# A nanobody against a putative pterin-4-alpha-carbinolamine dehydratase

The starting design is a nanobody whose three binding loops, the CDRs, rest on a mostly helical face of its target, a putative pterin-4-alpha-carbinolamine dehydratase. All structures and outcomes here come from computation, not experiment.

Target sequence: MDRLDEEAITTRLADVPEWRREGDEIRRTVTAPDFRTAIAIVNDVAEQAENLNHHPDIDIRWRRLHLALSTHDAGGLTEMDFRLAARIDAIAADHGA

Starting design: QVQLVESGGGMVQPGGSLRLSCAASGFEVGFWIMSWVRRAPGKGPEWVSTISPIRGKTNYADSVKGRFTISRDNAKNTLYLQMNSLKPEDTALYYCAARGVYETFDHWGQGTQVTVSS

Structure prediction before any mutation:
Amino acid sequence: MDRLDEEAITTRLADVPEWRREGDEIRRTVTAPDFRTAIAIVNDVAEQAENLNHHPDIDIRWRRLHLALSTHDAGGLTEMDFRLAARIDAIAADHGA
Amino acid sequence: QVQLVESGGGMVQPGGSLRLSCAASGFEVGFWIMSWVRRAPGKGPEWVSTISPIRGKTNYADSVKGRFTISRDNAKNTLYLQMNSLKPEDTALYYCAARGVYETFDHWGQGTQVTVSS
């Protein structure tokens, strides 16, 4: 998986405006309506991560989910990070977050 | 870049059937809001049907309920509209519309013409 250059990253970030770049990662906080929904979101995200064989870091703080994506083998961001970010955005919206 | 290409339109007699297709690229249809919208001659756009991301919940305009079925094939990245029991009032240019969950505007295809006449 090829590391994206700066122009490509800028373009792809426009597609996922809830995500913020921090160095070699993109990050988003998803706030669910309650803890049970936060866990449901995590489970749906896990399914998509397994489908893509690409996994986020997930930090669960009650009903807040701190998500981070990077491609360690590429040493930065790849198209797969943005593909999973877009799927996570759809999952969050589906749950009212 | 987002592209939507509709196909499958044509001429059909009242009571006939057609299936419209919308080939999508630049995004995944299973994770965006996908709709069919039609425009009859001299009229504004009329929403026909929507399929939601993820779970695929469908909704239909009253004028087409029971006759039209929206569906998608995520592996082919394609949206469909099955139109049965067609009526002359279904004559319109049919557009595929797509919206990412955080976007404020729809992306549109070029449309495909459906003409229902004797």

Numbering is sequential along each chain and follows no antibody scheme. In the binder's CDR1, Glu28 forms salt bridges with target Arg83 and Arg87, while Phe31 lies against target Gln48, Arg87 and Ala90. In CDR2, Ile54 meets target Ala90, Ile91 and Asp94, and Arg55 pairs with target Asp44 and Asp94. In CDR3, Val101 touches target Ala90 and Ala93, and Tyr102 rests on target Pro17 and Asp89.

## The flank of CDR3

What does F105R, an aromatic ring traded for a positive charge, do? Predicted binding is far stronger. Neither side chain holds a steady contact with the target, so the contacts do not explain the gain. This variant becomes the working design.

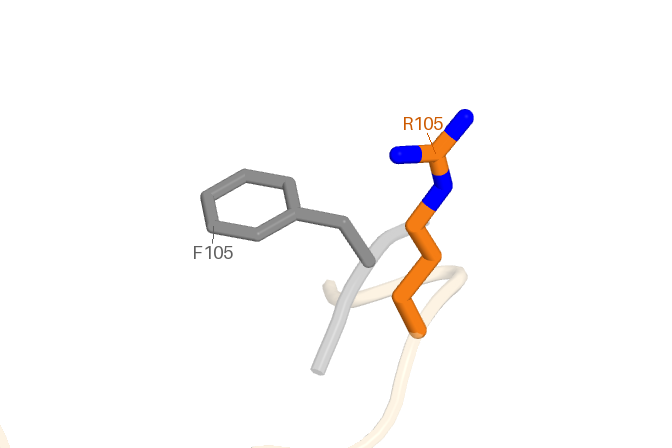
F105R, with no target residue near enough to draw; close-ups show old side chains in gray, new ones in orange and target residues in blue. The close-ups each come from a single predicted structure, whose polar contacts are dashed; only those that persist from model to model count as bonds in the text.

## The loops around target Arg87 and Ala90

How about F31Q/V101Y? It ranks far worse than the working design, and the binder cannot be placed reliably. A polar amide replaces the ring on target Gln48, Arg87 and Ala90, and a bulky tyrosine replaces the valine beside target Ala93. Either could be responsible.

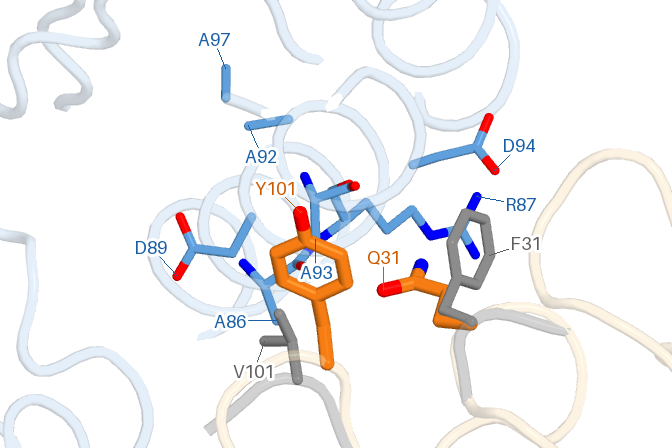
F31Q/V101Y laid onto the working design's pose, near target Arg87, Asp89 and Ala93.

What happens with F31N alone? It is predicted to weaken binding greatly, again leaving the pose uncertain. A short, polar asparagine probably cannot cover target Ala90 and the hydrocarbon stem of Arg87 as phenylalanine does.

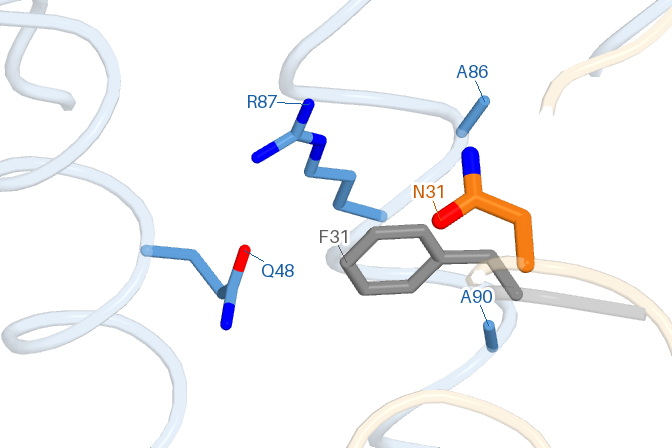
F31N beside target Gln48, Ala86, Arg87 and Ala90.

Where does F31L/R55S land? Far below the working design, with no dependable pose. Leucine keeps position 31 hydrophobic but loses the ring, while serine cannot form arginine's salt bridges to target Asp44 and Asp94. This trial cannot separate the two effects.

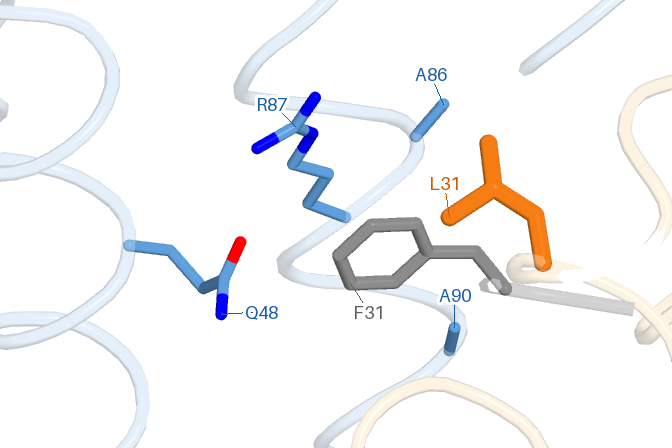
The F31L change among target Gln48, Ala86, Arg87 and Ala90.

What if rings replace rings, as in F31H/Y102F? This is computed to be highly unfavorable, and no clear placement emerges. Histidine is smaller and more polar than Phe31, and phenylalanine lacks the hydroxyl with which the working design's Tyr102 can hydrogen-bond to target Asp89. Neither change is isolated.

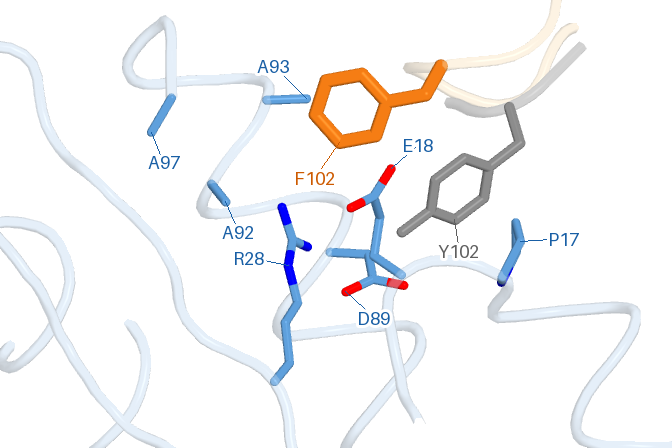
Y102F laid onto the working design's pose, near target Pro17, Glu18 and Asp89.

How does E28D/I54L fare, keeping both charge and hydrophobicity? It ranks far worse, its pose unresolved. Aspartate shortens the reach toward target Arg83 and Arg87, and leucine rebranches the side chain facing target Ala90, Ile91 and Asp94. Either shape change might matter.

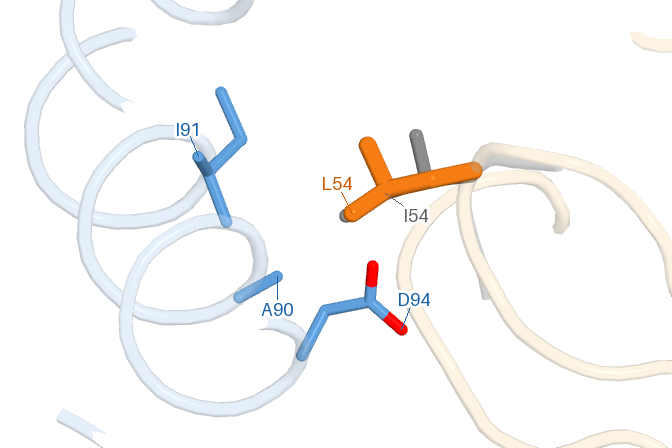
The I54L change beside target Ala90, Ile91 and Asp94.

And two smaller hydrophobic residues, F31L/I54V? Predicted binding is much weaker. Leu31 keeps only target Arg87, while Val54 keeps target Ile91 and exchanges Ala90 and Asp94 for Gln48. Binder Glu28 also loses target Arg83, suggesting that the disturbance spreads.

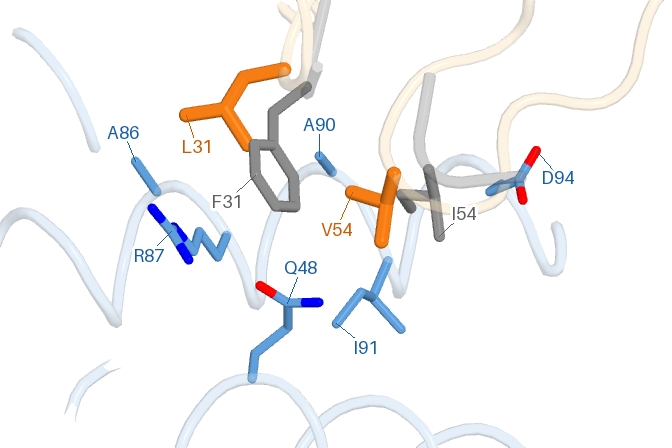
F31L/I54V with target Gln48, Arg87, Ala90, Ile91 and Asp94.

What does F31V do on its own? It is predicted to diminish binding sharply. Valine only grazes target Ala86, Arg87 and Ala90, and binder Ile54 loses target Asp94. Valine seems too small to fill the ring's space.

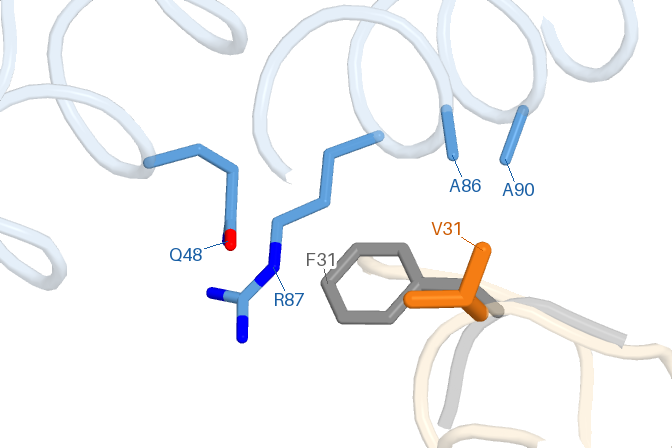
F31V facing target Gln48, Ala86, Arg87 and Ala90.

What of P53K, a positive charge in CDR2? It ranks far worse. Proline merely brushes target Asp94, whereas lysine forms a salt bridge with it and also touches target Ala90. These added contacts do not explain the loss; perhaps proline's rigidity shapes the loop.

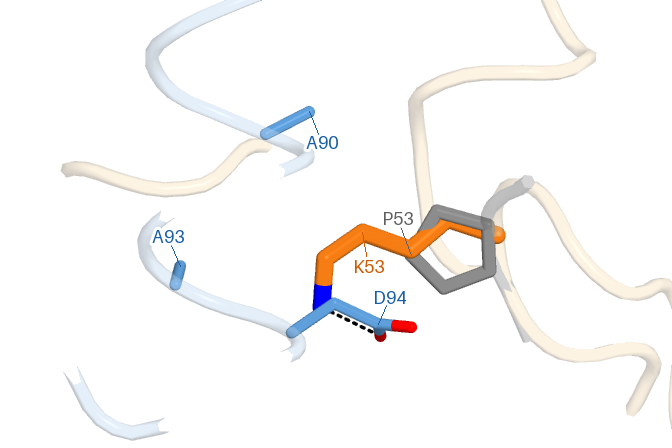
P53K near target Ala90, Ala93 and Asp94.

How does F31I compare with the working design? It is computed to be strongly unfavorable. Isoleucine sits against target Ala86, Arg87 and Ala90 but misses Gln48, and binder Ile54 again loses target Asp94. The site appears to need a broad, flat side chain as well as a hydrophobic one.

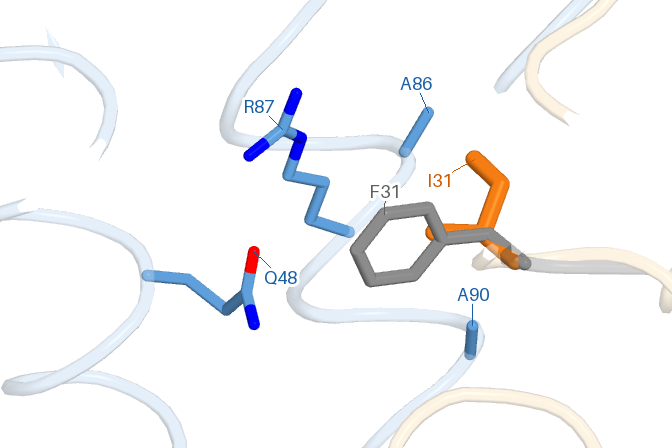
F31I with target Gln48, Ala86, Arg87 and Ala90.

What does E28D do without an accompanying change? Predicted binding is far weaker, with no trustworthy pose. The charge is unchanged, so glutamate's extra carbon probably provides the reach to target Arg83 and Arg87. This change alone could account for the E28D/I54L result.

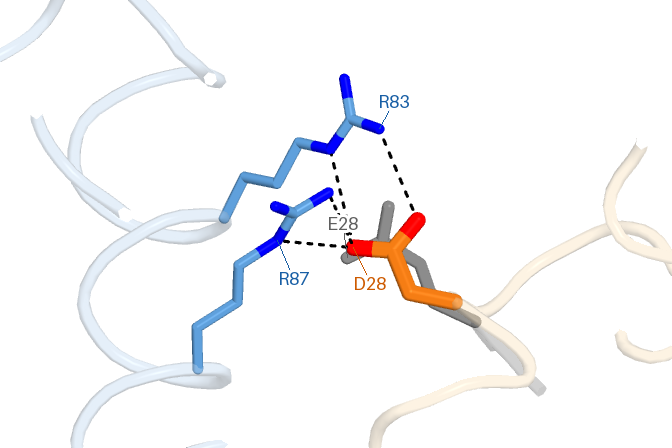
E28D opposite target Arg83 and Arg87.

## CDR3 beside target Pro17

How does Y102M, a flexible chain in place of a ring, fare? It ranks worse. Methionine keeps tyrosine's contacts with target Pro17, Glu18 and Asp89 but loses the hydrogen bond to Asp89. Binder Trp32 and Val101 gain contacts with target Asp15 and Asp89, respectively, yet binder Glu103 also approaches Asp15, where like charges may repel.

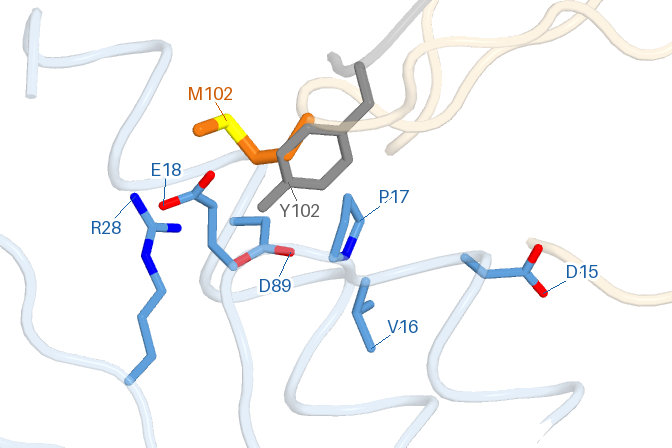
Y102M near target Asp15, Pro17, Glu18 and Asp89.

What about the pair E28T/Y102M? It is predicted to weaken binding greatly, and the binder's placement becomes uncertain. Since Y102M alone costs less, the likely added burden is threonine, which is short and has no charge to offer target Arg83 and Arg87.

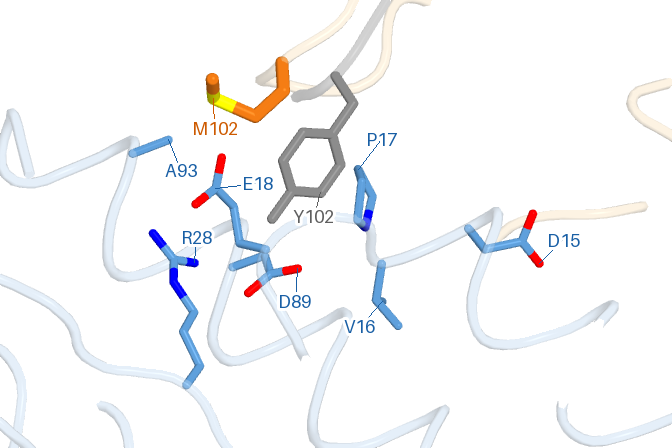
Y102M laid onto the working design's pose, beside target Pro17, Glu18 and Asp89.

And Y102L? Predicted binding is about the same, so the working design keeps tyrosine. Leucine touches target Pro17, Glu18 and Asp89 without the hydrogen bond, while binder Trp32, Arg55 and Val101 gain packing against target Asp15, Asp94 and Asp89, respectively. The hydrogen bond therefore looks replaceable.

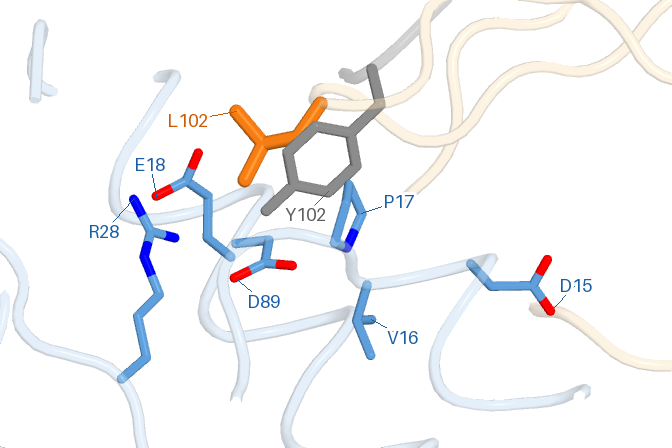
Y102L among target Asp15, Pro17, Glu18 and Asp89.

## CDR2 beside target Asp94

What follows from R55N? The variant ranks far worse and has no reliable pose. Asparagine is shorter than arginine and neutral, so losing the salt bridges to target Asp44 and Asp94 is the probable cause.

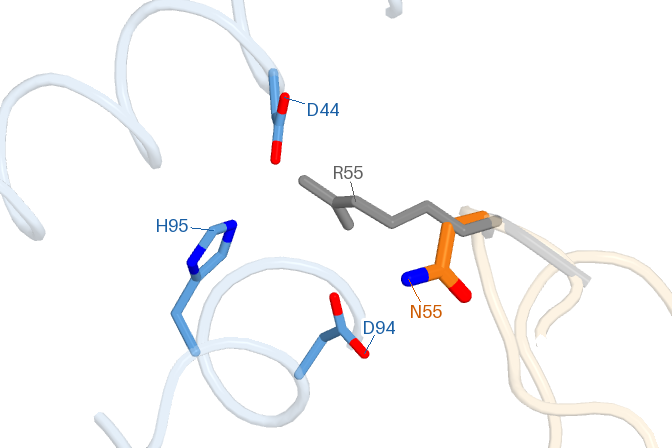
R55N near target Asp44, Asp94 and His95.

How does the loop respond to P53N/I54M? The pair is predicted to diminish binding greatly, leaving the pose in doubt. Asparagine frees a backbone that proline restrains near target Asp94, and flexible methionine replaces the isoleucine on target Ala90, Ile91 and Asp94. A looser loop is plausible, though neither change is isolated.

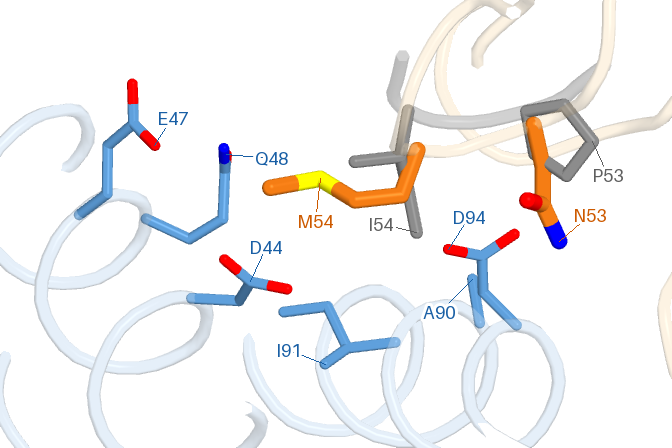
P53N/I54M with target Gln48, Ala90, Ile91 and Asp94.

## CDR3 and CDR2 across the target face

What do two small polar residues, Y102S/E103S, bring? They are predicted to boost binding greatly, and both join R105 in the working design. The pose shifts. Ser102 keeps only target Glu18, while Ser103, unlike the unengaged glutamate, hydrogen-bonds to the backbone of target Ala14 and touches Asp15 and Pro17.

Elsewhere, the backbone of binder Gly26 gains a hydrogen bond to target Arg12, Trp32 meets target Asp15, and Pro53 meets target Ala90, although Val101 leaves target Ala93. Less bulk and less negative charge may let CDR3 settle against this acidic stretch, but the credit belongs to the pair.

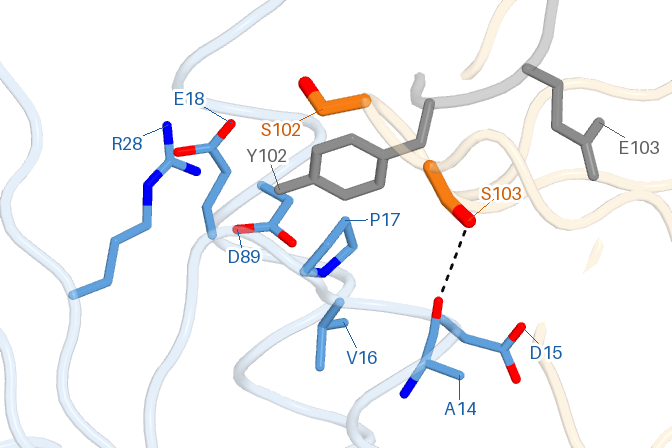
Y102S/E103S beside target Ala14, Asp15, Pro17 and Glu18.

What does I54L do in this setting? It ranks about the same and is not carried forward. Leucine keeps isoleucine's contacts with target Ala90 and Ile91 and adds Asp94, so either hydrophobic shape appears to fit this pose.

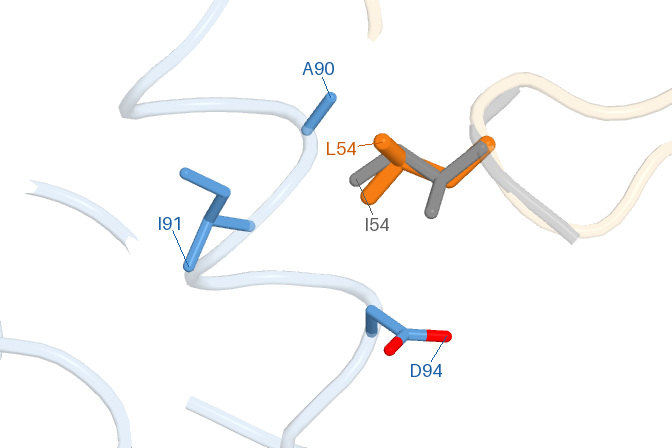
I54L against target Ala90, Ile91 and Asp94.

## The whole interface

The best design overall carries Y102S/E103S/F105R. Its predicted binding is far stronger than the starting design's, and its interface is modelled with confidence.

Final design: QVQLVESGGGMVQPGGSLRLSCAASGFEVGFWIMSWVRRAPGKGPEWVSTISPIRGKTNYADSVKGRFTISRDNAKNTLYLQMNSLKPEDTALYYCAARGVSSTRDHWGQGTQVTVSS

Here binder Arg105 does engage the target, forming a salt bridge with Asp15, touching Ala14 and hydrogen-bonding to the backbone of Thr11. Binder His107 also hydrogen-bonds to target Asp15, while Arg55 keeps its salt bridge to target Asp94 but not Asp44.

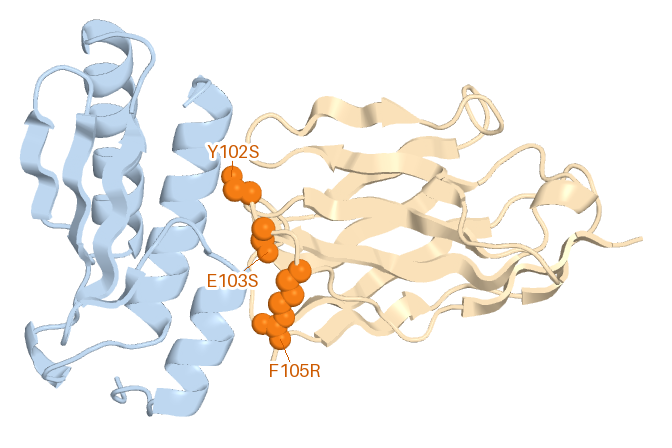
The final complex, with the target pale blue, the binder pale orange and side chains that differ from the start as orange spheres.

What, then, does this target want? The predictions favor a broad hydrophobic ring at binder position 31, flanked by long charged side chains: Glu28 for target Arg83 and Arg87, and Arg55 for target Asp94. They favor proline at 53 and accept isoleucine or leucine at 54. In CDR3, they prefer serines together at 102 and 103, with arginine at 105 facing target Asp15.

They disfavor smaller or more polar residues at 31, a shorter acid at 28, short neutral residues at 28 or 55, and lysine at 53 despite its added salt bridge. A negative charge close to target Asp15 is probably also best avoided.